# Redesigning a minibinder for an Lrp/AsnC family regulator

## The starting design

The target was an Lrp/AsnC family transcriptional regulator from Thalassospira, possibly a single domain of it, and the binder was a 70-residue miniprotein.

Target sequence: MIVKTVAVVDPALVGRPLKAVINLEFHRHGNQYRQDFITKTRQLAAVRQCYIVTGEVTGVLILHMQDMAEYTALCETLFDADENIVWYRTYIVTETLKDEAVIGV

Starting binder: QHFLEYALPLTYYRDGRADFRELRESFRRVLRRIAARDPARARRLREIFLELRAHHARRVRRHAARRAAQ

The predicted pose of the binder on its target:
Amino acid sequence: MIVKTVAVVDPALVGRPLKAVINLEFHRHGNQYRQDFITKTRQLAAVRQCYIVTGEVTGVLILHMQDMAEYTALCETLFDADENIVWYRTYIVTETLKDEAVIGV
Amino acid sequence: QHFLEYALPLTYYRDGRADFRELRESFRRVLRRIAARDPARARRLREIFLELRAHHARRVRRHAARRAAQ
Repeated sequence: MIVKTVAVVDPALVGRPLKAVINLEFHRHGNQYRQDFITKTRQLAAVRQCYIVTGEVTGVLILHMQDMAEYTALCETLFDADENIVWYRTYIVTETLKDEAVIGV
Repeated sequence: QHFLEYALPLTYYRDGRADFRELRESFRRVLRRIAARDPARARRLREIFLELRAHHARRVRRHAARRAAQ
């Protein structure tokens, strides 16, 4: 059964070579307190994955961006503007060892 | 503790504070390892690291200006 067909492309070949992992903490927990954040992440093409996790961080994002100017704008729009985000931490990806499509058929 | 070769401003707080994290492996060693296999990627990563430092500096100035305006 095929639900949907998509093209999987190398981000570097389509001009988004800057990959980063973001860890963050929300002040208030629960989806009712982060709806604006959820909406923004779904609208931003640079946000490839966004997870709520267990442990000392609350959220993890995978970003694919064109350059540091896009990173700066994203930080201002998505993180600095959100009063429910206590802190965020950026890890620049230096090497990708595996990155496969989520679902194979 | 040597700044910027061994530490990054990785964490940014709502109040404008930033924490630096000492790296277990220096940027220079990481870039050298990558350059052995892919020198073009190592050059691009070096540029990204320099821009990250510039981004941090701009963020610090922005928060200092905000505090001075109060």

All structures and effects described here were computed, not measured, and real binding may differ.

The binder laid its strand alongside a target strand, with Leu10, Tyr12 and the loop residue Arg14 forming backbone hydrogen bonds to target Thr90, Tyr88 and Val86. Its first helix reached target Thr94 and Glu95. Its second helix covered target Ile92, Met68 and Tyr71, then formed salt bridges with target Glu76 and Asp80.

Each candidate was made from the best design so far, called the baseline, and compared with it. Residues named in headings belong to the binder.

## Glycine in place of Arg14

Besides pairing with target Val86, Arg14 hydrogen-bonded to the backbone of target Asp80 and Asp82 and rested against Glu83. Glycine here was a predicted loss for binding, and the baseline stood. No reliable pose emerged. Glycine has no side chain to reach the target's loop, and its flexibility may also have loosened the end of the binder's strand.

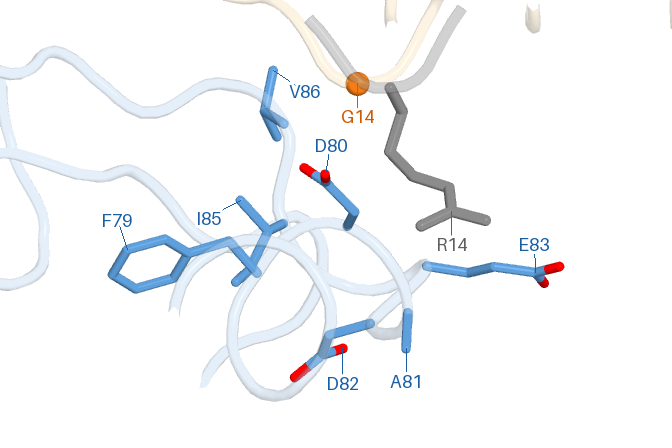
Glycine in place of Arg14 near target Asp80, Asp82 and Val86, with the old side chain gray, the new residue orange and target residues blue. Each close-up shows one of several predicted models, with close polar atoms joined by dashes; a bond that most other predictions lack is treated as absent in the text.

## Alanine in place of Val30, tryptophan in place of Arg37, proline in place of Glu51

Val30 touched target Thr94, Arg37 formed a salt bridge with target Glu95, and Glu51 lay against target Met68. Introducing these changes sharply lowered predicted affinity, and they were dropped. The binder's placement became uncertain. Proline inside a helix is a natural suspect because it interrupts backbone hydrogen bonding, but the other changes could have contributed.

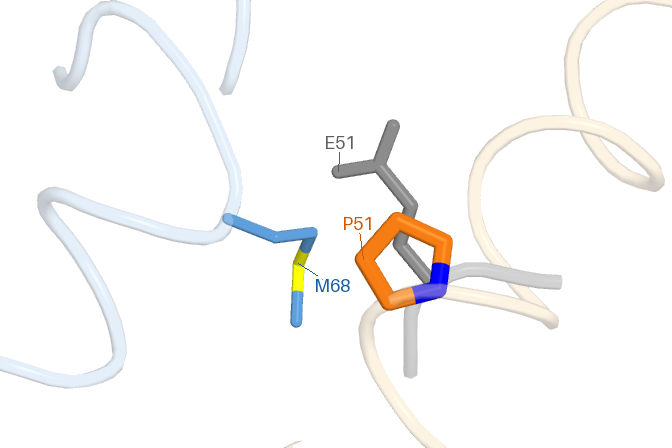
Proline in place of Glu51, beside target Met68.

## Glutamine in place of Ile48

Ile48, on the second helix, nestled against target Leu18 and Ile92. The predicted verdict on glutamine was reduced binding, so isoleucine stayed. The model found no convincing pose, plausibly because a polar amide is poorly accommodated between hydrocarbon side chains.

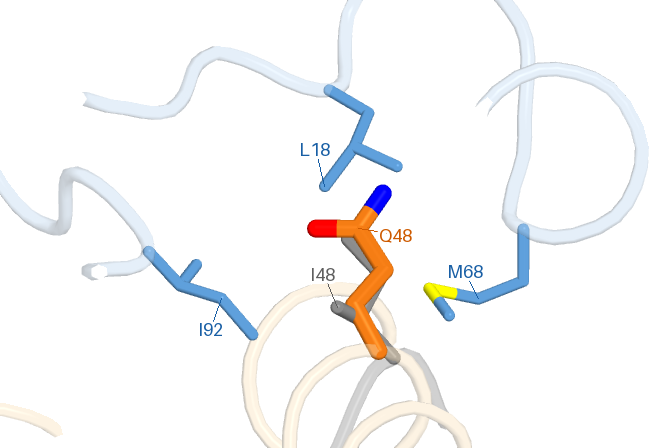
Glutamine in place of Ile48, with target Leu18, Met68 and Ile92.

## Valine in place of Tyr13, asparagine in place of Arg14, histidine in place of Arg37

Tyr13 leaned on target Trp87, Arg14 held the neighboring target loop, and Arg37 paired with target Glu95. Modelling suggested poorer binding, and the candidate was set aside. It had no dependable pose. All three replacements were shorter and may have fallen short of their partners, though their effects could not be separated.

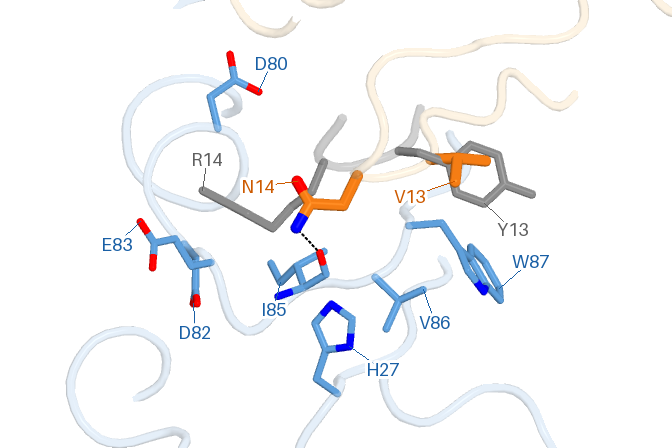
Asparagine in place of Arg14 and valine in place of Tyr13, near target Asp80, Asp82, Val86 and Trp87.

## Tryptophan in place of Leu10

Leu10 met target Thr90 through a backbone hydrogen bond. Tryptophan had little or no predicted effect on binding, and leucine was retained. Trp10 only grazed target residues 88 to 90, while binder Arg21 picked up target Arg89 and binder His55 reached target Met68. Those additions may have offset the looser strand contact.

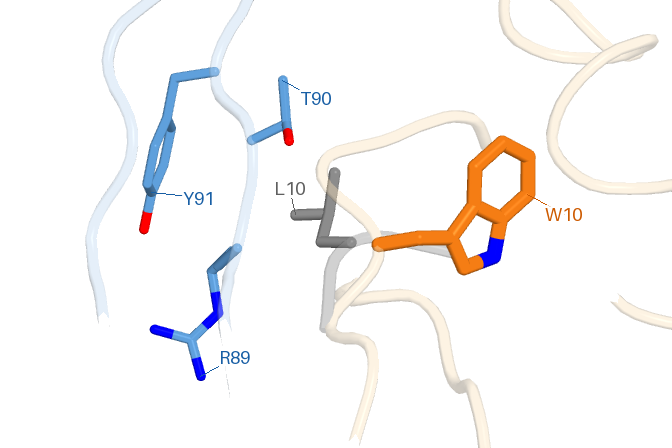
Tryptophan in place of Leu10, opposite target Arg89, Thr90 and Tyr91.

## Tyrosine in place of Phe49

Phe49, on the second helix, rested on target Ile92. With tyrosine there, modelled binding rose, and this candidate became the baseline.

Tyr49 itself made no consistent target contact. However, binder Leu8 gained a backbone hydrogen bond with target Ile92, and binder Glu22 a salt bridge with target Arg89. Binder Arg14 traded its bond to target Asp82 and its packing on Glu83 for a bond to the Glu83 backbone. The benefit was probably indirect, a reseating that extended the strand pairing.

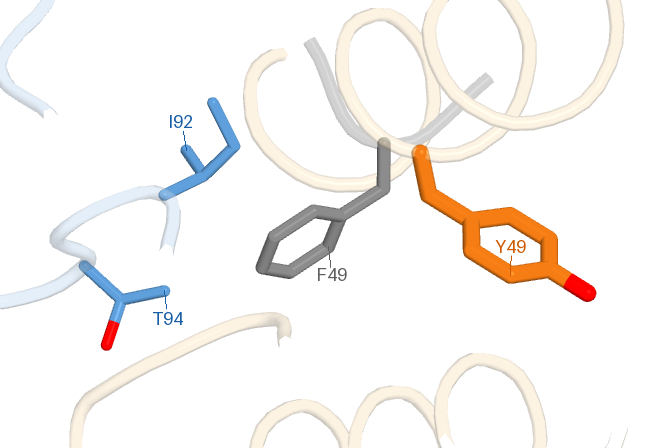
Tyrosine in place of Phe49, near target Ile92 and Thr94.

## Valine in place of Ala7

Ala7, early in the binder's strand, touched target Tyr91. Valine amounted to a large predicted loss for binding and was not kept. No trustworthy pose remained. Valine ordinarily suits a strand, and the contacts did not explain the result.

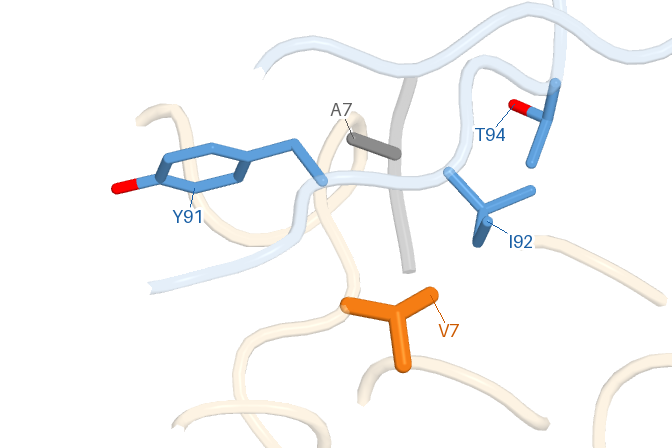
Valine in place of Ala7, overlaid on the baseline's pose with target Tyr91, Ile92 and Thr94.

## Phenylalanine in place of Tyr6, aspartate in place of Leu10, phenylalanine in place of Leu52

Tyr6 hydrogen-bonded through its backbone to target Thr94 and touched Glu95. Leu10 paired with target Thr90, and Leu52 sat against target Met68 and Tyr71. Introducing the three changes greatly lowered expected affinity, leaving the baseline intact. The complex could not be placed reliably. Aspartate is a poor strand former and a ring at position 52 might crowd the interface, but neither was tested alone.

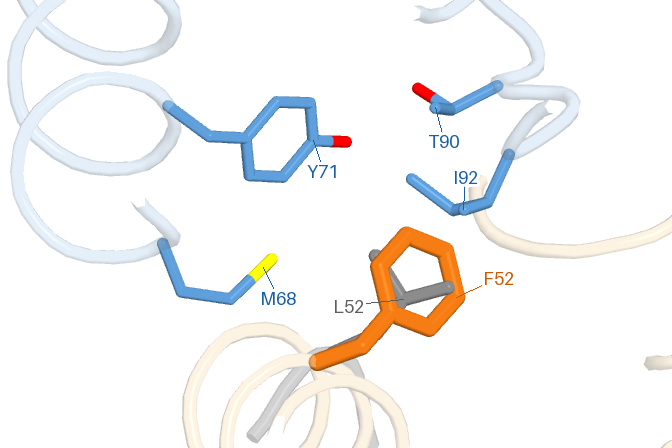
Phenylalanine in place of Leu52, among target Met68, Tyr71, Thr90 and Ile92.

## Phenylalanine in place of Tyr13

Tyr13 lay against target Trp87 at the end of the strand. The prediction for phenylalanine was much reduced binding, and it was rejected. The new ring still met that tryptophan, but binder Arg14, Glu22 and Arg59 lost contacts with target Glu83, Arg89 and Asp80, respectively. Only a hydroxyl had been removed, hinting that polarity mattered here, although no direct target bond accounted for it.

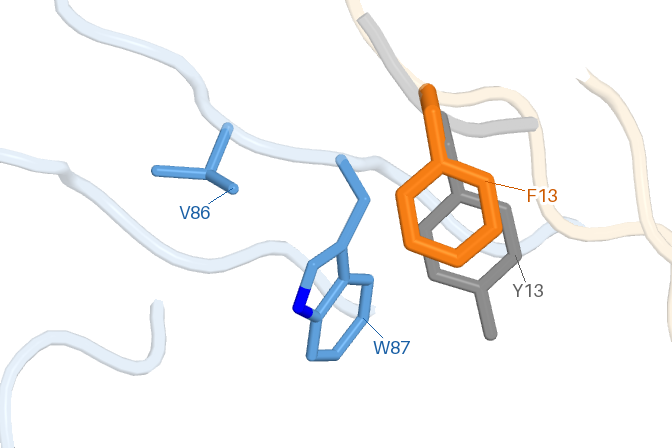
Phenylalanine in place of Tyr13, beside target Val86 and Trp87.

## Methionine in place of Phe3

Phe3, in the binder's opening loop, packed against target Tyr91. Modelling methionine suggested far poorer binding, so the baseline held. The pose became unreliable, perhaps because a flexible chain could not replace a flat ring in securing this end of the binder.

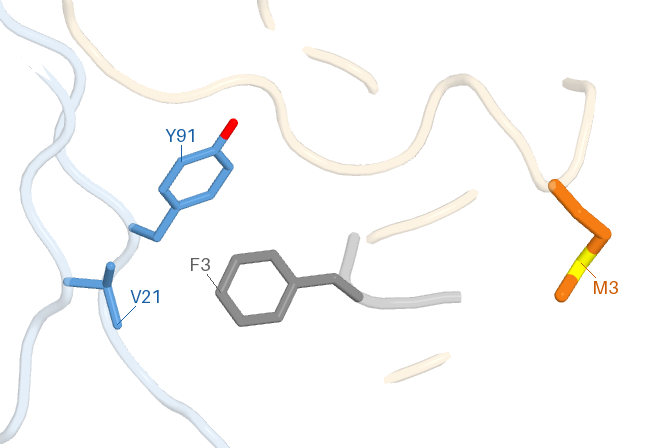
Methionine in place of Phe3, overlaid on the baseline's pose with target Val21 and Tyr91.

## Phenylalanine in place of Tyr12, lysine in place of Arg14, histidine in place of Arg41

Tyr12 paired with and packed against target Tyr88. Arg14 bonded to the backbone of target Glu83 and Val86, and Arg41 to that of target Thr94. The combination was computed to be strongly unfavorable and was discarded.

Phe12 and His41 preserved their predecessors' contacts, and Lys14 reached the backbone of target Phe79, Asp80 and Asp82. Yet despite some gains elsewhere, binder Tyr6, Leu8 and Glu22 lost bonds to target Thr94, Ile92 and Arg89. Fraying of the strand pairing may have outweighed the local fit.

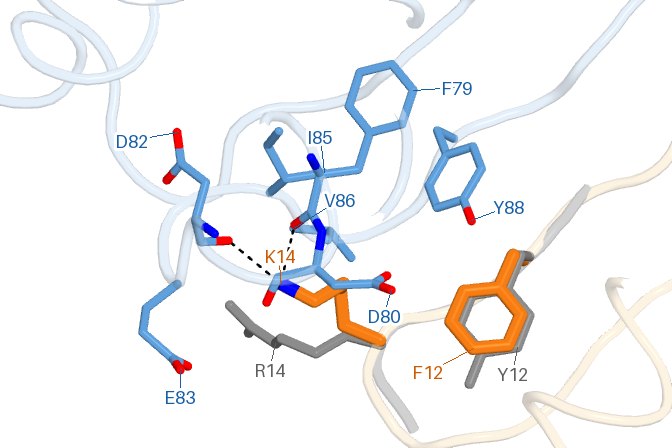
Lysine in place of Arg14 and phenylalanine in place of Tyr12, with target Phe79, Asp80, Asp82 and Tyr88.

## Phenylalanine in place of His55

His55, on the second helix, touched and hydrogen-bonded to target Thr72. With phenylalanine, binding rose in the model, and the change joined the baseline.

Phe55 gave up the hydrogen bond but spread across target Thr72, Cys75 and Glu76. Binder Arg14 regained its packing on target Glu83, while binder Arg59 stopped packing on target Asp80. Broader nonpolar coverage of the target's helix was apparently worth more than one polar bond.

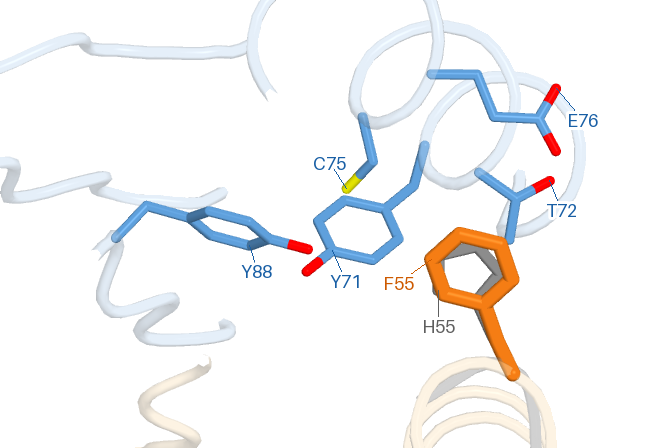
Phenylalanine in place of His55, against target Thr72, Cys75 and Glu76.

## Valine in place of Ala7, histidine in place of Tyr13, glutamine in place of Arg59

Ala7 touched target Tyr91, and Tyr13 touched target Trp87. Arg59 formed a salt bridge with target Asp80 and both bonded to and packed on target Tyr88. Together the changes were a predicted gain for binding, and all three were carried forward.

Val7 and His13 kept the same partners. Gln59 hydrogen-bonded to target Asp80 and Tyr88, and binder Arg14 added bonds to the backbone of target Phe79 and Asp80. A smaller, neutral glutamine may have let that arginine settle, but no single change could be credited. Valine alone had fared badly in an earlier baseline, so its effect probably depended on context.

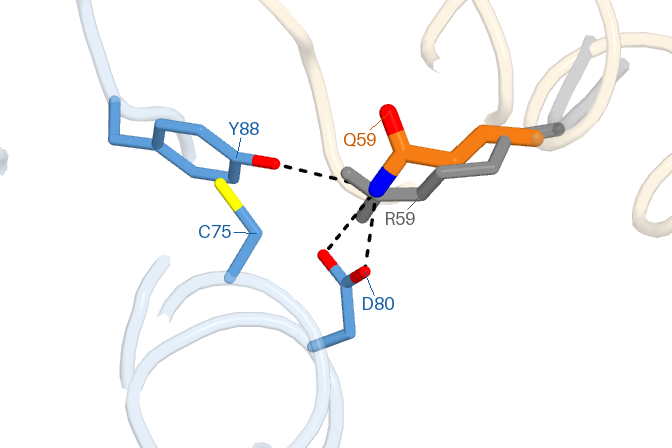
Glutamine in place of Arg59, with target Cys75, Asp80 and Tyr88.

## Tyrosine in place of Phe3, arginine in place of Thr11, tryptophan in place of Tyr12

Phe3 rested on target Tyr91. Thr11 touched target Trp87 and hydrogen-bonded to Arg89, and Tyr12 paired with target Tyr88. Introducing this set lowered predicted affinity substantially, and it was not adopted.

Trp12 kept its contacts, but Tyr3 left target Tyr91 and merely brushed target Leu97. Arg11 still touched both partners but lost the hydrogen bond and put a positive charge beside target Arg89. Either disturbance could have contributed.

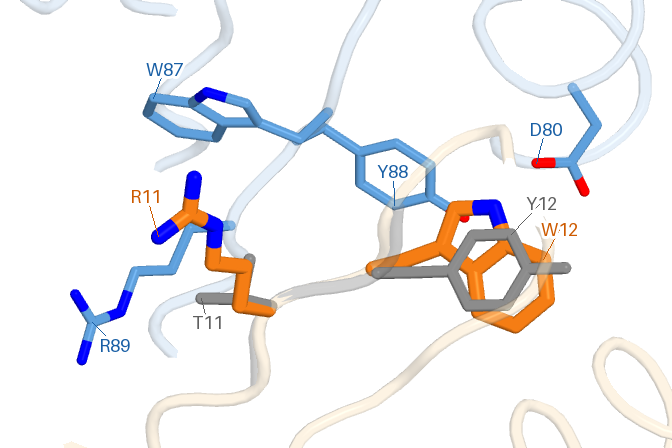
Arginine in place of Thr11 and tryptophan in place of Tyr12, facing target Trp87, Tyr88 and Arg89.

## Arginine in place of Leu8, lysine in place of Arg14, phenylalanine in place of Leu52

Leu8 paired with target Ile92. Arg14 bonded to the backbone of target Phe79, Asp80, Asp82, Ile85 and Val86, and Leu52 packed against target Met68 and Tyr71. The predicted verdict was greatly reduced binding, so the baseline remained.

Lys14 kept most of those bonds, and Phe52 additionally reached target Thr90 and Ile92. However, Arg8 had no lasting contact, binder Phe3 left target Tyr91, and binder Tyr6 lost its bonds to target Thr94. The binder's N-terminal segment seemed to have peeled away, though the responsible change was unclear.

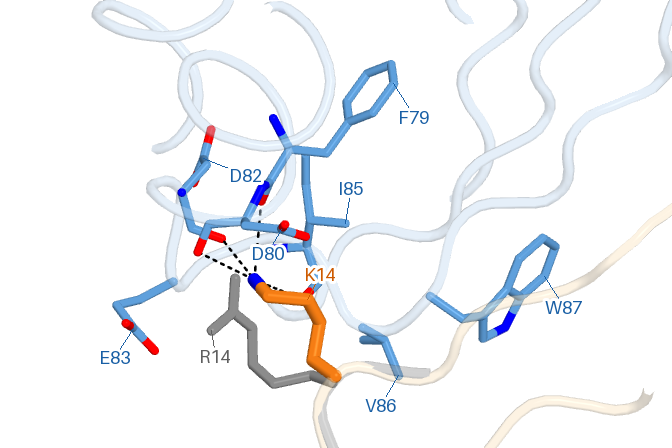
Lysine in place of Arg14, near target Phe79, Asp80, Asp82 and Val86.

## Valine in place of Leu52

Leu52 lay between target Met68 and Tyr71. Modelling valine suggested much poorer binding, and leucine stayed. Val52 kept both partners and added target Ile92, but binder Phe3 lost target Tyr91, and binder Tyr6 and Leu8 lost their strand pairing. Valine is shorter and less suited to helices, and it may have shifted the helix at the strand's expense.

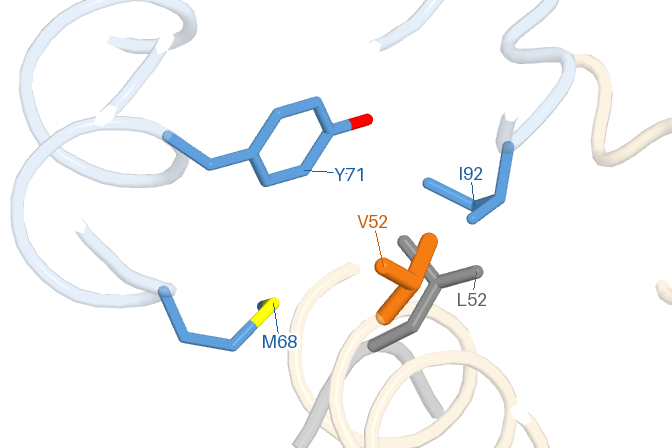
Valine in place of Leu52, with target Met68, Tyr71 and Ile92.

## Alanine in place of Leu52

The baseline's leucine again bridged target Met68 and Tyr71. Alanine was predicted to be strongly unfavorable and was not retained. Ala52 reached only the methionine, and binder Phe3, Glu22 and Arg33 lost target Tyr91, Arg89 and Glu95, respectively. Since alanine suits helices, the likelier problem was too little side chain to fill the space.

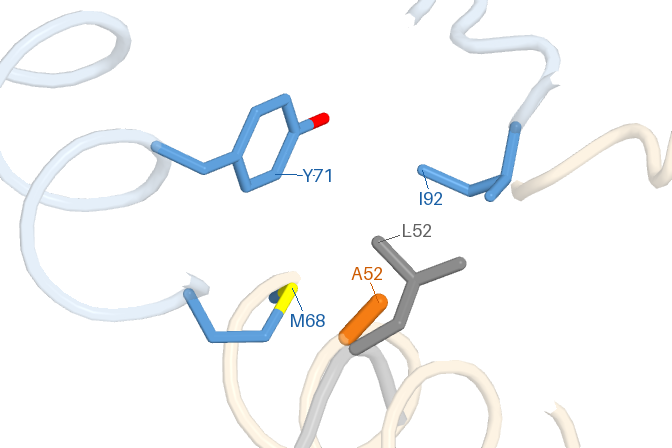
Alanine in place of Leu52, with target Met68, Tyr71 and Ile92.

## Aspartate in place of Val7, lysine in place of Leu10, histidine in place of Arg14

Val7 touched target Tyr91, Leu10 paired with target Thr90, and Arg14 bonded along the target's backbone between Phe79 and Val86. With these changes, modelled binding dropped steeply, and the baseline stood.

Asp7 only skimmed target Thr94, Lys10 lay against target Arg89, and His14 touched target Asp80, Trp87 and Tyr88 without hydrogen bonding. Binder Tyr6 also lost its bonds to target Thr94. New packing elsewhere apparently could not compensate for a strand slipping out of alignment.

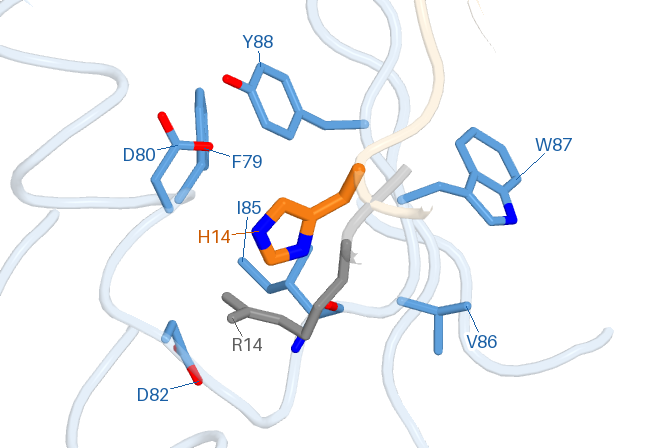
Histidine in place of Arg14, near target Asp80, Trp87 and Tyr88.

## The final design and what the target favors

The best design carried valine in place of Ala7, histidine in place of Tyr13, tyrosine in place of Phe49, phenylalanine in place of His55 and glutamine in place of Arg59. It was predicted to bind far better than the starting design, with a confidently modelled interface.

Final binder: QHFLEYVLPLTYHRDGRADFRELRESFRRVLRRIAARDPARARRLREIYLELRAFHARQVRRHAARRAAQ

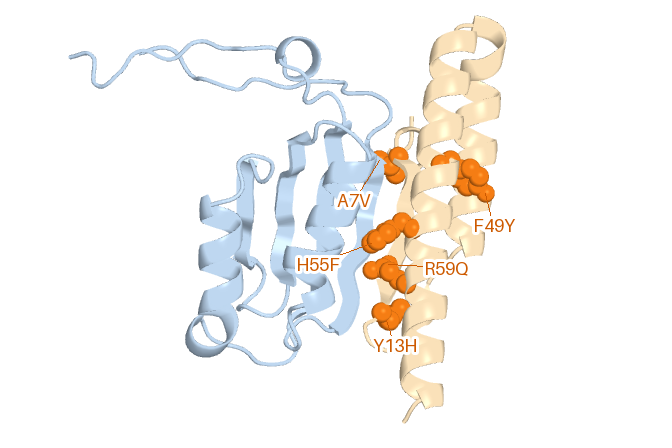
The final complex, with the target pale blue, the binder pale orange and side chains differing from the start as orange spheres.

The predictions favored continuous backbone pairing of binder positions 6, 8, 10, 12 and 14 with target Thr94, Ile92, Thr90, Tyr88 and Val86. At one end, they favored phenylalanine at position 3 against target Tyr91. At the other, they favored a ring bearing a polar group at 13 beside target Trp87, and arginine at 14 reaching the target's loop backbone.

Along the second helix, they favored nonpolar side chains of the proper size: isoleucine at 48 against target Ile92, leucine at 52 against target Met68 and Tyr71, and phenylalanine at 55 over target Thr72 and Cys75. Tyrosine at 49 seemed to help indirectly. Polar partners completed the modelled interface, with binder Glu22 facing target Arg89, Gln59 bonding to target Asp80 and Tyr88, and binder arginines meeting target Glu76, Asp80 and Glu95.

The predictions argued against stripping the side chain from position 14, placing an amide at 48 or shrinking 52. New charges in the strand and proline in the helix also looked risky, although these appeared only in combinations. Extra local contacts did not rescue predicted binding when the strand pairing came apart.